Q: What chemical problem does this site pose for a binder?

A: The target, a DUF3833 family protein from Polymorphobacter sp., presents mostly nonpolar strands and loops, with a few charged residues among them. A 63-residue minibinder has to cover the greasy surface while accommodating those charges and any exposed backbone. All structures and outcomes here are unverified computed predictions, not measurements.

Q: These are the starting sequences.

Target: MRTNWGFMAALLLSGCVTPMALDGFDHAGLVLRPEQFFAGKTHGWGVLQTRGGRPSRQFEVSGEGETDAQGRFHLRQTVRWNDGSRTAREWVMTREGASGYRATLTDAKGPVTAAVRGNVFHLRYRLADPAVVMEQYLYLQADGVTVLNTGTVTAMGVPVAHLSERIVRIVPAQP

Binder: MRRRRDDDDDTSEWRRDLYSRFGDPAARRFLEFMDKLFEDFGIDPDEDELEEIYEEYLRREEA

Backbone model:
């Protein structure tokens, strides 16, 4: 019995909770800060899937981020859907304490939850009343220039969509 | 022969329940919510998902 209990405790400790988490190579180099990663130009490619995993829509996101004179980070995004339609939105974020952010999003209803834990940036916000909620986890990759973004949309607490997106920093060509 | 009538009446039971409540403010708000979900966010739930959302919506509205 002691072997089984110790094995279960070891499994819980290993967790497999954060596959890209701090694995000991460079903790200082693998911290996702949205105001650093999204500064300048970024571009993302993503899909929306139904709850069952079937593709429903494709999208691209062009981002432009900059910090203002008051130290607030602004990220303007243009989302381009596969039907040709476009939506625009803006994040405003300010670091608040060790891991938290004060954040707003143009069309969000009510508060935005925003926090960093190592290489992961967690977001949760209401897209629409009464209860269309987006929850996202963004994972900085070891190359420092790629983020993988996963999200779930719930409507009235029922999962109705999942998103997956790859976001890269766009480095301007230099002579 | 009755196959044809069954095929013509393929409206799901939750939709028929919703329509039977025509004039109910909760039913109208649900229809508007579904239209918003598709038009504003490009989310198009399947019939099983819509049934779950409808039942949850009714539970919340009538609690």
């Amino acid at each position: 019995m002691r072997t089984n209990w110790g094995f279960m405790a070891a499994l819980l400790l290993s967790g497999c909770v954060t596959p890209m988490a701090l694995d000991g190579f460079d903790h200082a180099g693998l911290v996702l800060r949205p105001e650093q990663f999204f500064a300048g130009k970024t571009h993302g490619w993503g899909v929306l899937q139904t709850r069952g995993g079937r593709p429903s829509r494709q999208f691209e996101v062009s981002g432009e981020g900059e910090t203002d004179a008051q130290g607030r980070f602004h990220l303007r995004q243009t989302v381009r859907w596969n039907d040709g339609s476009r939506t625009a939105r803006e994040w405003v974020m300010t670091r608040e304490g060790a891991s938290g952010y004060r954040a707003t999003l143009t069309d969000a209803k009510g508060p935005v939850t925003a926090a960093v834990r190592g290489n992961v940036f967690h977001l949760r916000y209401r897209l629409a009343d009464p209860a269309v909620v987006m929850e996202q986890y963004l994972y900085l990759q070891a190359d420092g220039v790629t983020v993988l973004n996963t999200g779930t949309v719930t409507a009235m607490g029922v999962p109705v969509a999942h998103l997956s997106e790859r976001i890269v920093r766009i480095v301007p060509a230099q002579p | 022969m009755r196959r044809r009538r069954d095929d013509d009446d393929d409206t799901s039971e939750w939709r028929r329940d919703l329509y039977s409540r025509f004039g109910d403010p909760a039913a109208r708000r649900f229809l508007e919510f579904m239209d918003k979900l598709f038009e504003d966010f490009g989310i198009d739930p399947d019939e099983d998902e819509l049934e779950e959302i409808y039942e949850e919506y009714l539970r919340r509205e009538e609690a």

Each substitution is made in the binder and compared with the baseline, the best design so far. What does I43->V do?

A: I43, in the loop between binder helices 2 and 3, rests on target V153, V160 and A161. Predicted binding is reduced, and the design has no reliable pose. Valine is one carbon shorter and may not reach across this nonpolar patch.

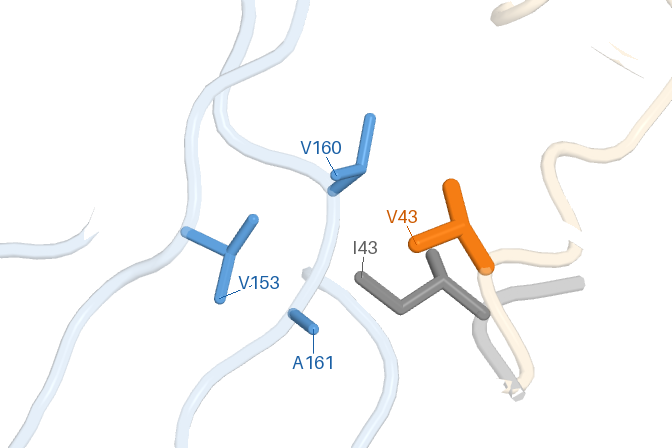
I43->V laid onto the earlier design's pose near target V153, V160 and A161, with the old side chain gray, the new one orange and target residues blue. Only one of the repeated predictions is pictured each time, with dashes for its possible hydrogen bonds; the discussion ignores those that don't recur across predictions.

Q: What about F41->A?

A: F41, on helix 2, lies against target L127 and A128. With alanine, predicted binding is reduced and the binder cannot be placed with confidence. Removing the ring probably leaves that surface uncovered.

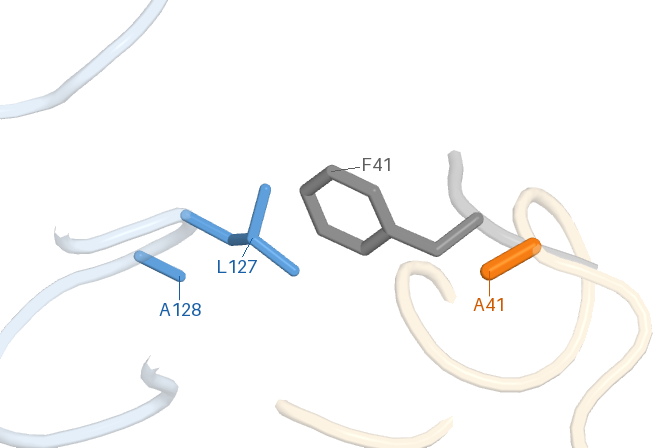
F41->A beside target L127 and A128.

Q: And F41->N?

A: This replaces the same ring on target L127 and A128. Predicted binding is again reduced, with the pose uncertain. A small polar amide is presumably a poor partner for these hydrocarbon side chains.

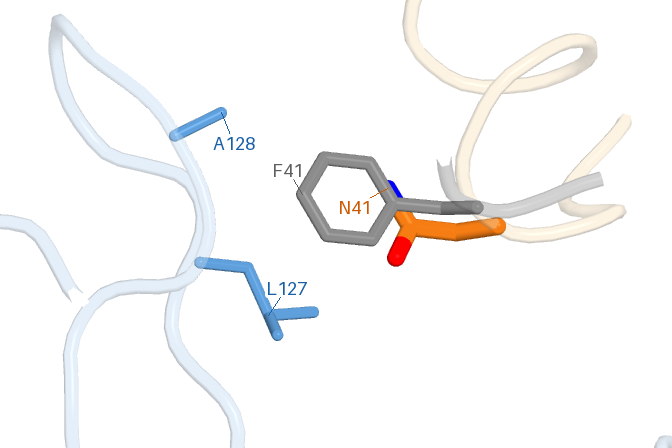
F41->N beside target L127 and A128.

Q: How does F41->Y + R60->H fare?

A: Besides F41, this changes R60 on helix 3, which touches target M156. The pair reduces predicted binding. Y41 hydrogen-bonds to the backbone of target L127 but leaves A128, while H60 meets target P130 and M156. Binder I53 loses target A155 and M156, and a salt bridge from binder D46 to target R54 appears as the one from E49 to target R51 disappears. The lost packing may outweigh the gains, but neither substitution can be blamed alone.

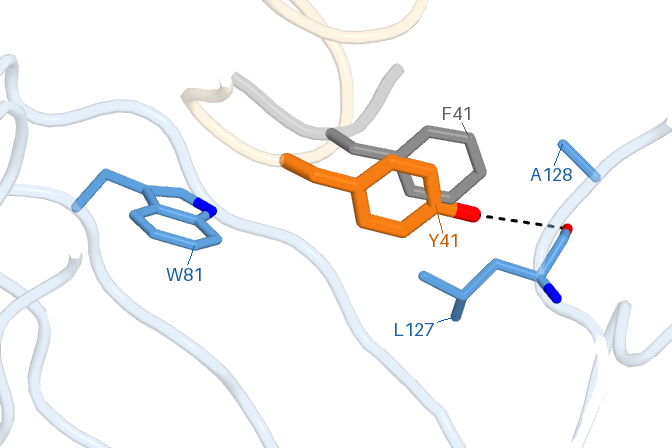
F41->Y with target W81, L127 and A128.

Q: What happens with E56->N?

A: E56, on helix 3, leans on target M156. Predicted binding is improved, and this design becomes the baseline. N56 keeps that contact and hydrogen-bonds to the M156 backbone, while the backbone of binder G42 bonds to target S56. Unlike glutamate, a neutral amide can donate a hydrogen bond, and it likely costs less to bury beside nonpolar residues.

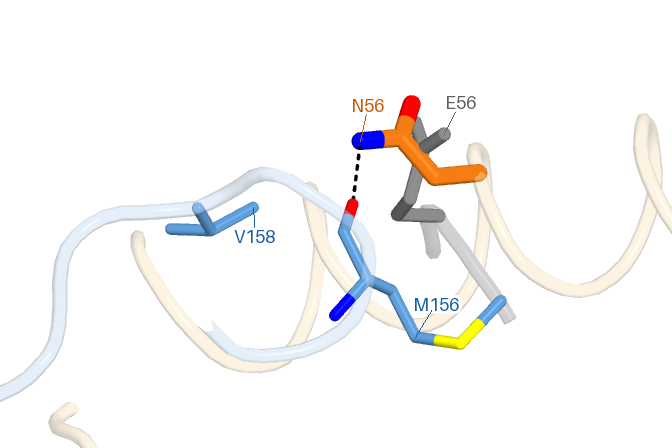
E56->N near target M156 and V158.

Q: And E52->R?

A: E52, also on helix 3, lies against target V158. The substitution improves predicted binding and joins N56 in the baseline. R52 still covers V158, although it brings a like charge near target R51 and the G42 hydrogen bond is lost. Binder D46 now forms a salt bridge with R51, and E49 reaches target V160. These neighboring adjustments may explain a gain that charge alone would not suggest.

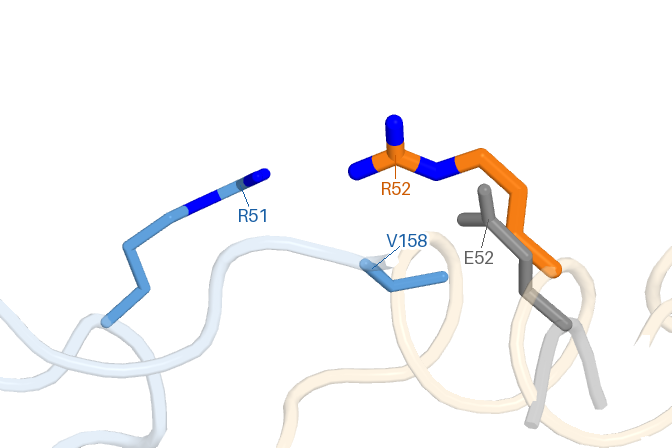
E52->R near target R51 and V158.

Q: What does D40->L + E49->W do?

A: D40, on helix 2, only grazes target N4 and W5. E49, on helix 3, forms a salt bridge with target R51 and lies on V158 and V160. Predicted binding is sharply reduced. The binder shifts, L40 merely brushes target R57, and W49 keeps R51 and V160 but loses V158 and the salt bridge. Binder F41, I43 and P45 also give up contacts. A bulky, uncharged ring may fit poorly at position 49, though L40 could contribute.

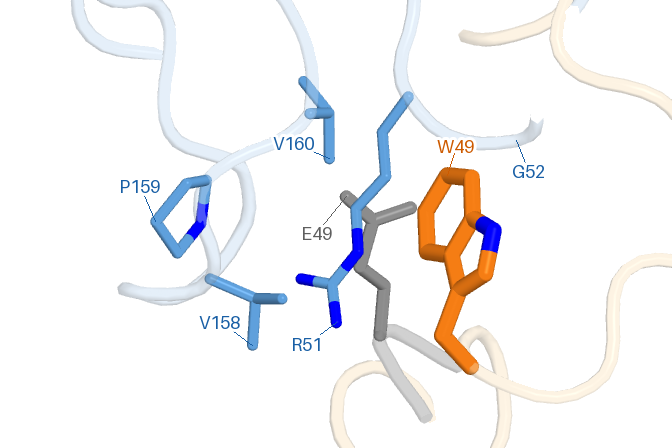
E49->W among target R51, G52, V158, P159 and V160.

Q: What about L37->F?

A: L37, on helix 2, sits on target V132 and A155. Here predicted binding is reduced. F37 keeps V132 and trades A155 for L127 and A128, while binder F33 loses target V132, A155 and M156. The larger ring seems to gain its contacts at its neighbor's expense.

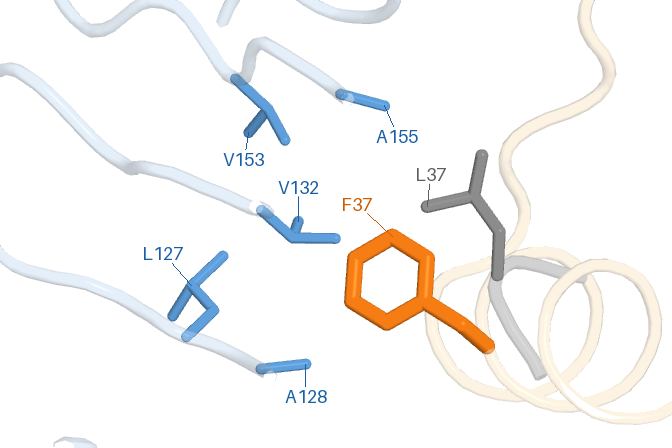
L37->F among target L127, A128, V132, V153 and A155.

Q: How does I43->V + E49->M turn out?

A: In this baseline, I43 touches target M8, V153, V160 and A161, and E49 still pairs with target R51 beside V158 and V160. Together the substitutions reduce predicted binding. V43 touches only target T50, while M49 stays on R51 and V160 without a salt bridge. Valine was already unfavorable alone, so the cost of methionine is unclear.

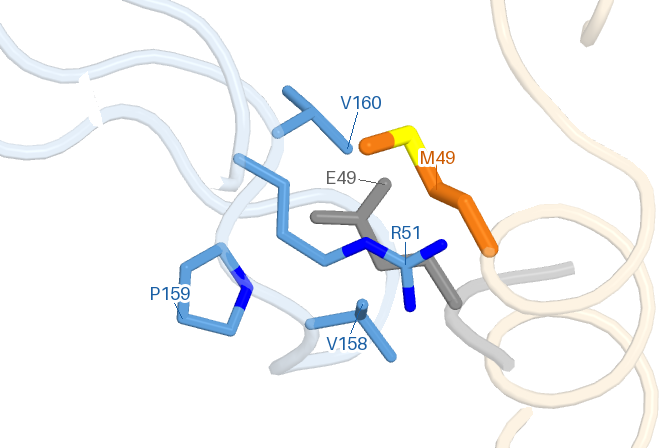
E49->M near target R51, V158, P159 and V160.

Q: And N56->F + R60->I?

A: N56 hydrogen-bonds to the backbone of target M156, while R60 now just skims target A131 and M156. Predicted binding is greatly reduced. F56 touches M156 but cannot make the hydrogen bond, and I60 hardly reaches it. Losing that bond is a plausible cause, although the two effects are not separated.

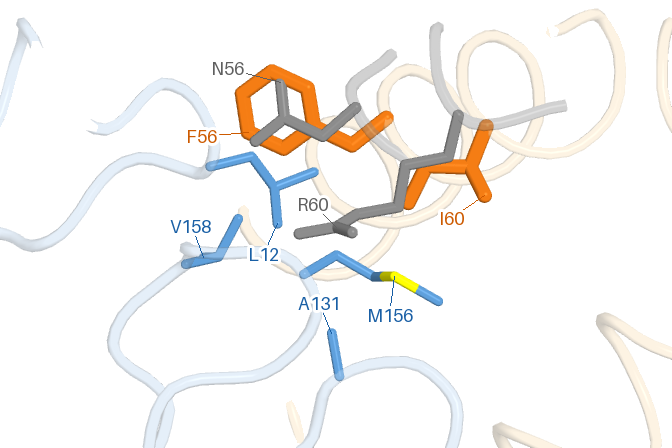
N56->F + R60->I with target L12, A131, M156 and V158.

Q: What happens with E49->P?

A: This replaces the glutamate that meets target R51, V158 and V160. The result is a large reduction in predicted binding. P49 makes only glancing contact with R51 and V158, and the pose moves, taking binder F33 off target A155, F41 off A128 and I43 off V153. Like tryptophan and methionine, proline cannot form the salt bridge, and it may also distort the start of helix 3.

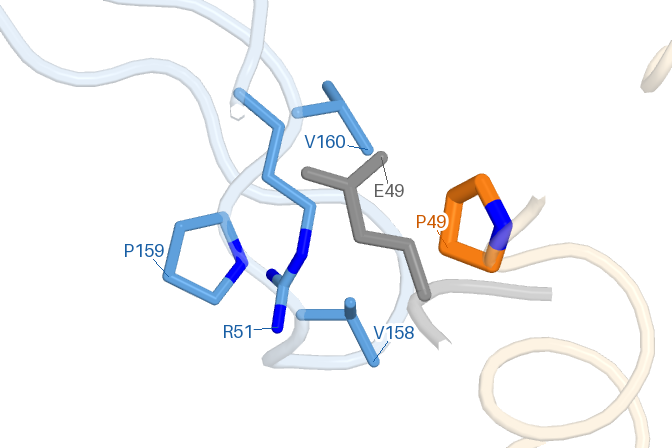
E49->P near target R51, V158, P159 and V160.

Q: What about Y57->R?

A: Y57, on helix 3, rests against target M156. Predicted binding is strongly reduced. The new arginine still touches M156, binder F33 loses target A155, and I43 gains target T50. These small changes hardly explain so large an effect, but a flexible charged chain may cover methionine less well than a flat ring.

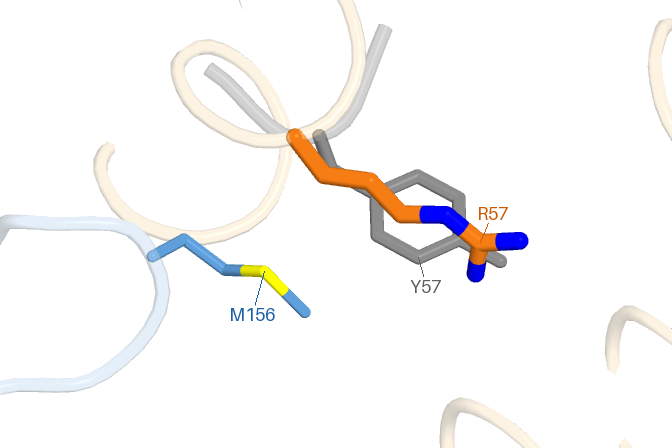
Y57->R beside target M156.

Q: How does R3->I + R60->Y fare?

A: R3, in the binder's N-terminal loop, has no lasting target contact, and R60 skims target A131 and M156. Predicted binding is improved, and both substitutions enter the baseline. I3 makes no lasting contact either, whereas Y60 lies on target P130 and M156, and binder Y57 now reaches P130 too. Aromatic rings pack well on proline and methionine, so Y60 is the likelier contributor, though it is not tested alone.

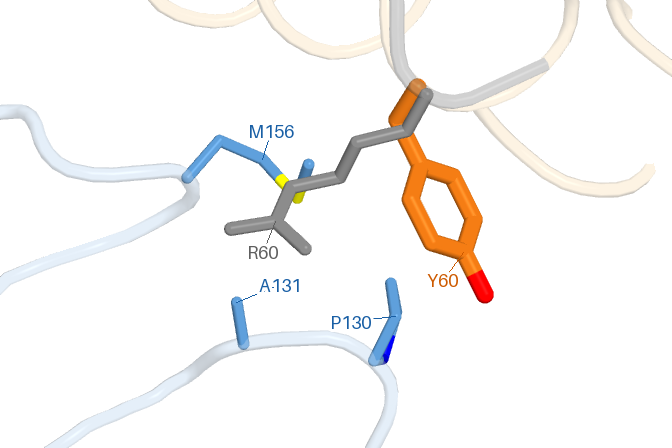
R60->Y near target P130, A131 and M156.

Q: What does T11->F do?

A: T11 is a loop residue with no persistent hold on the target. With phenylalanine, predicted binding is reduced. F11 finds no steady partner, and binder F38 picks up target R54. The contacts do not explain the decline.

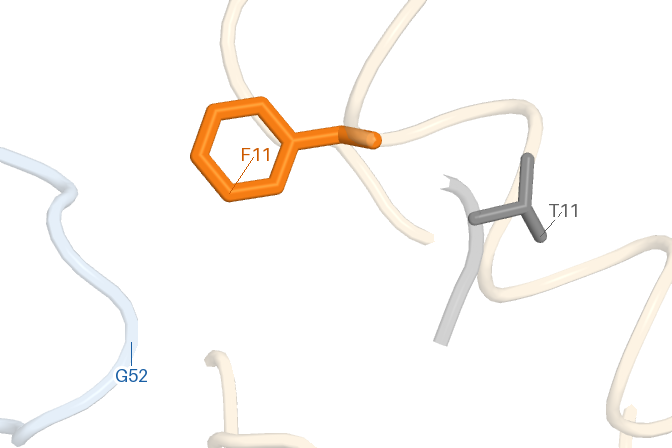
T11->F near target G52, with the old binder laid onto the new pose.

Q: And K36->W?

A: K36, on helix 2, touches target A128. The substitution reduces predicted binding by a wide margin. W36 covers A128 and extends to target V132, which binder F41 loses. As at position 37, a larger side chain may be crowding an established contact.

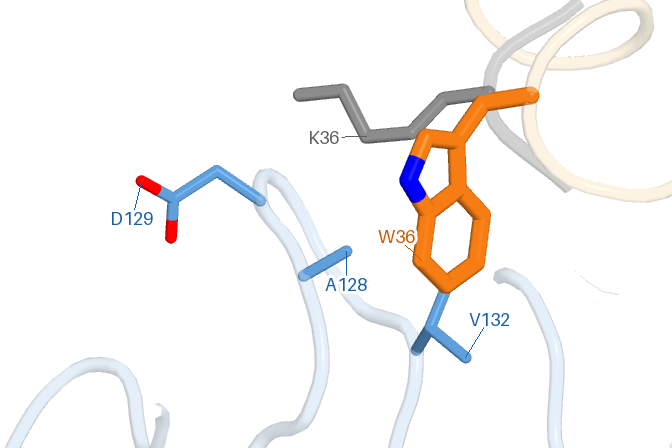
K36->W near target A128, D129 and V132.

Q: What happens with Y60->D?

A: Y60 spans target P130 and M156. Predicted binding is reduced. D60 keeps M156 but loses P130, while binder F38 gains target R54. A short carboxylate probably lacks both the reach and the nonpolar surface for this spot.

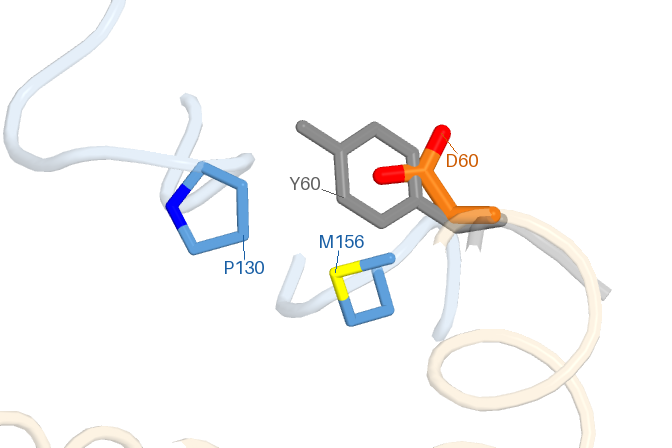
Y60->D beside target P130 and M156.

Q: And Y60->V?

A: This replaces the same ring on target P130 and M156, and predicted binding is markedly reduced. V60 scarcely reaches M156, binder Y57 loses both P130 and M156, and P45 leaves target V160. Being nonpolar is apparently not enough. Valine is short and suits helices poorly, which might explain why it fares worse than aspartate.

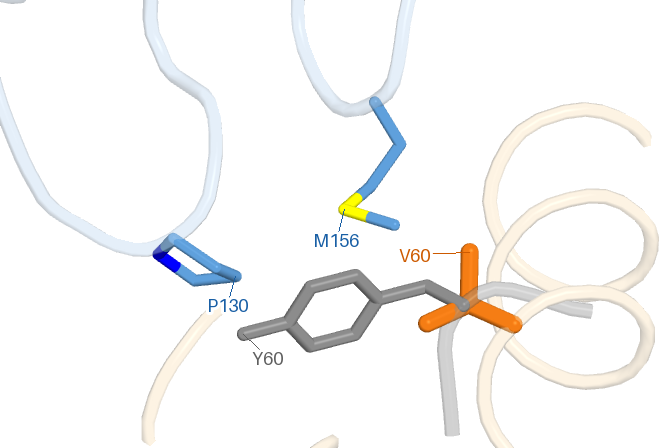
Y60->V beside target P130 and M156.

Q: Which design is best overall?

A: It is the one carrying R3->I + E52->R + E56->N + R60->Y. Its predicted binding is greatly improved over the start, and its interface is modelled with confidence.

Final binder: MRIRRDDDDDTSEWRRDLYSRFGDPAARRFLEFMDKLFEDFGIDPDEDELERIYENYLRYEEA

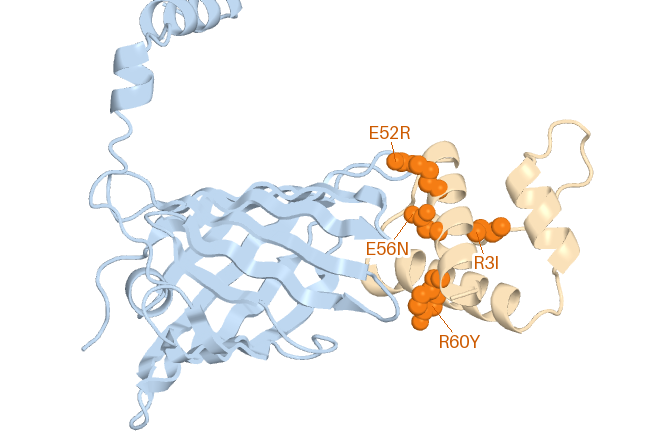
The final complex, with the target pale blue, the binder pale orange and side chains that differ from the start as orange spheres.

Q: What does this target want from a binder?

A: The predictions favor a closely fitted nonpolar face. On the binder, F33 and L37 cover target V132 and A155, F41 covers L127 and A128, and I43 reaches V153, V160 and A161. Binder I53, never substituted, lies across target A155, M156 and V158. Tyrosines are favored at binder positions 57 and 60, against target P130 and M156.

They also favor specific polar partners at the edges: binder N56 for the backbone of target M156, and acidic D46 and E49 for target R51. At binder position 52, arginine is preferred to glutamate despite the nearby positive charge.

The predictions argue against shrinking binder positions 41, 43 or 60, replacing Y57 with arginine, putting proline at 49, or adding large rings at 36 and 37. Extra hydrophobic bulk is not favored when it displaces a neighbor or comes at the cost of a hydrogen bond or salt bridge.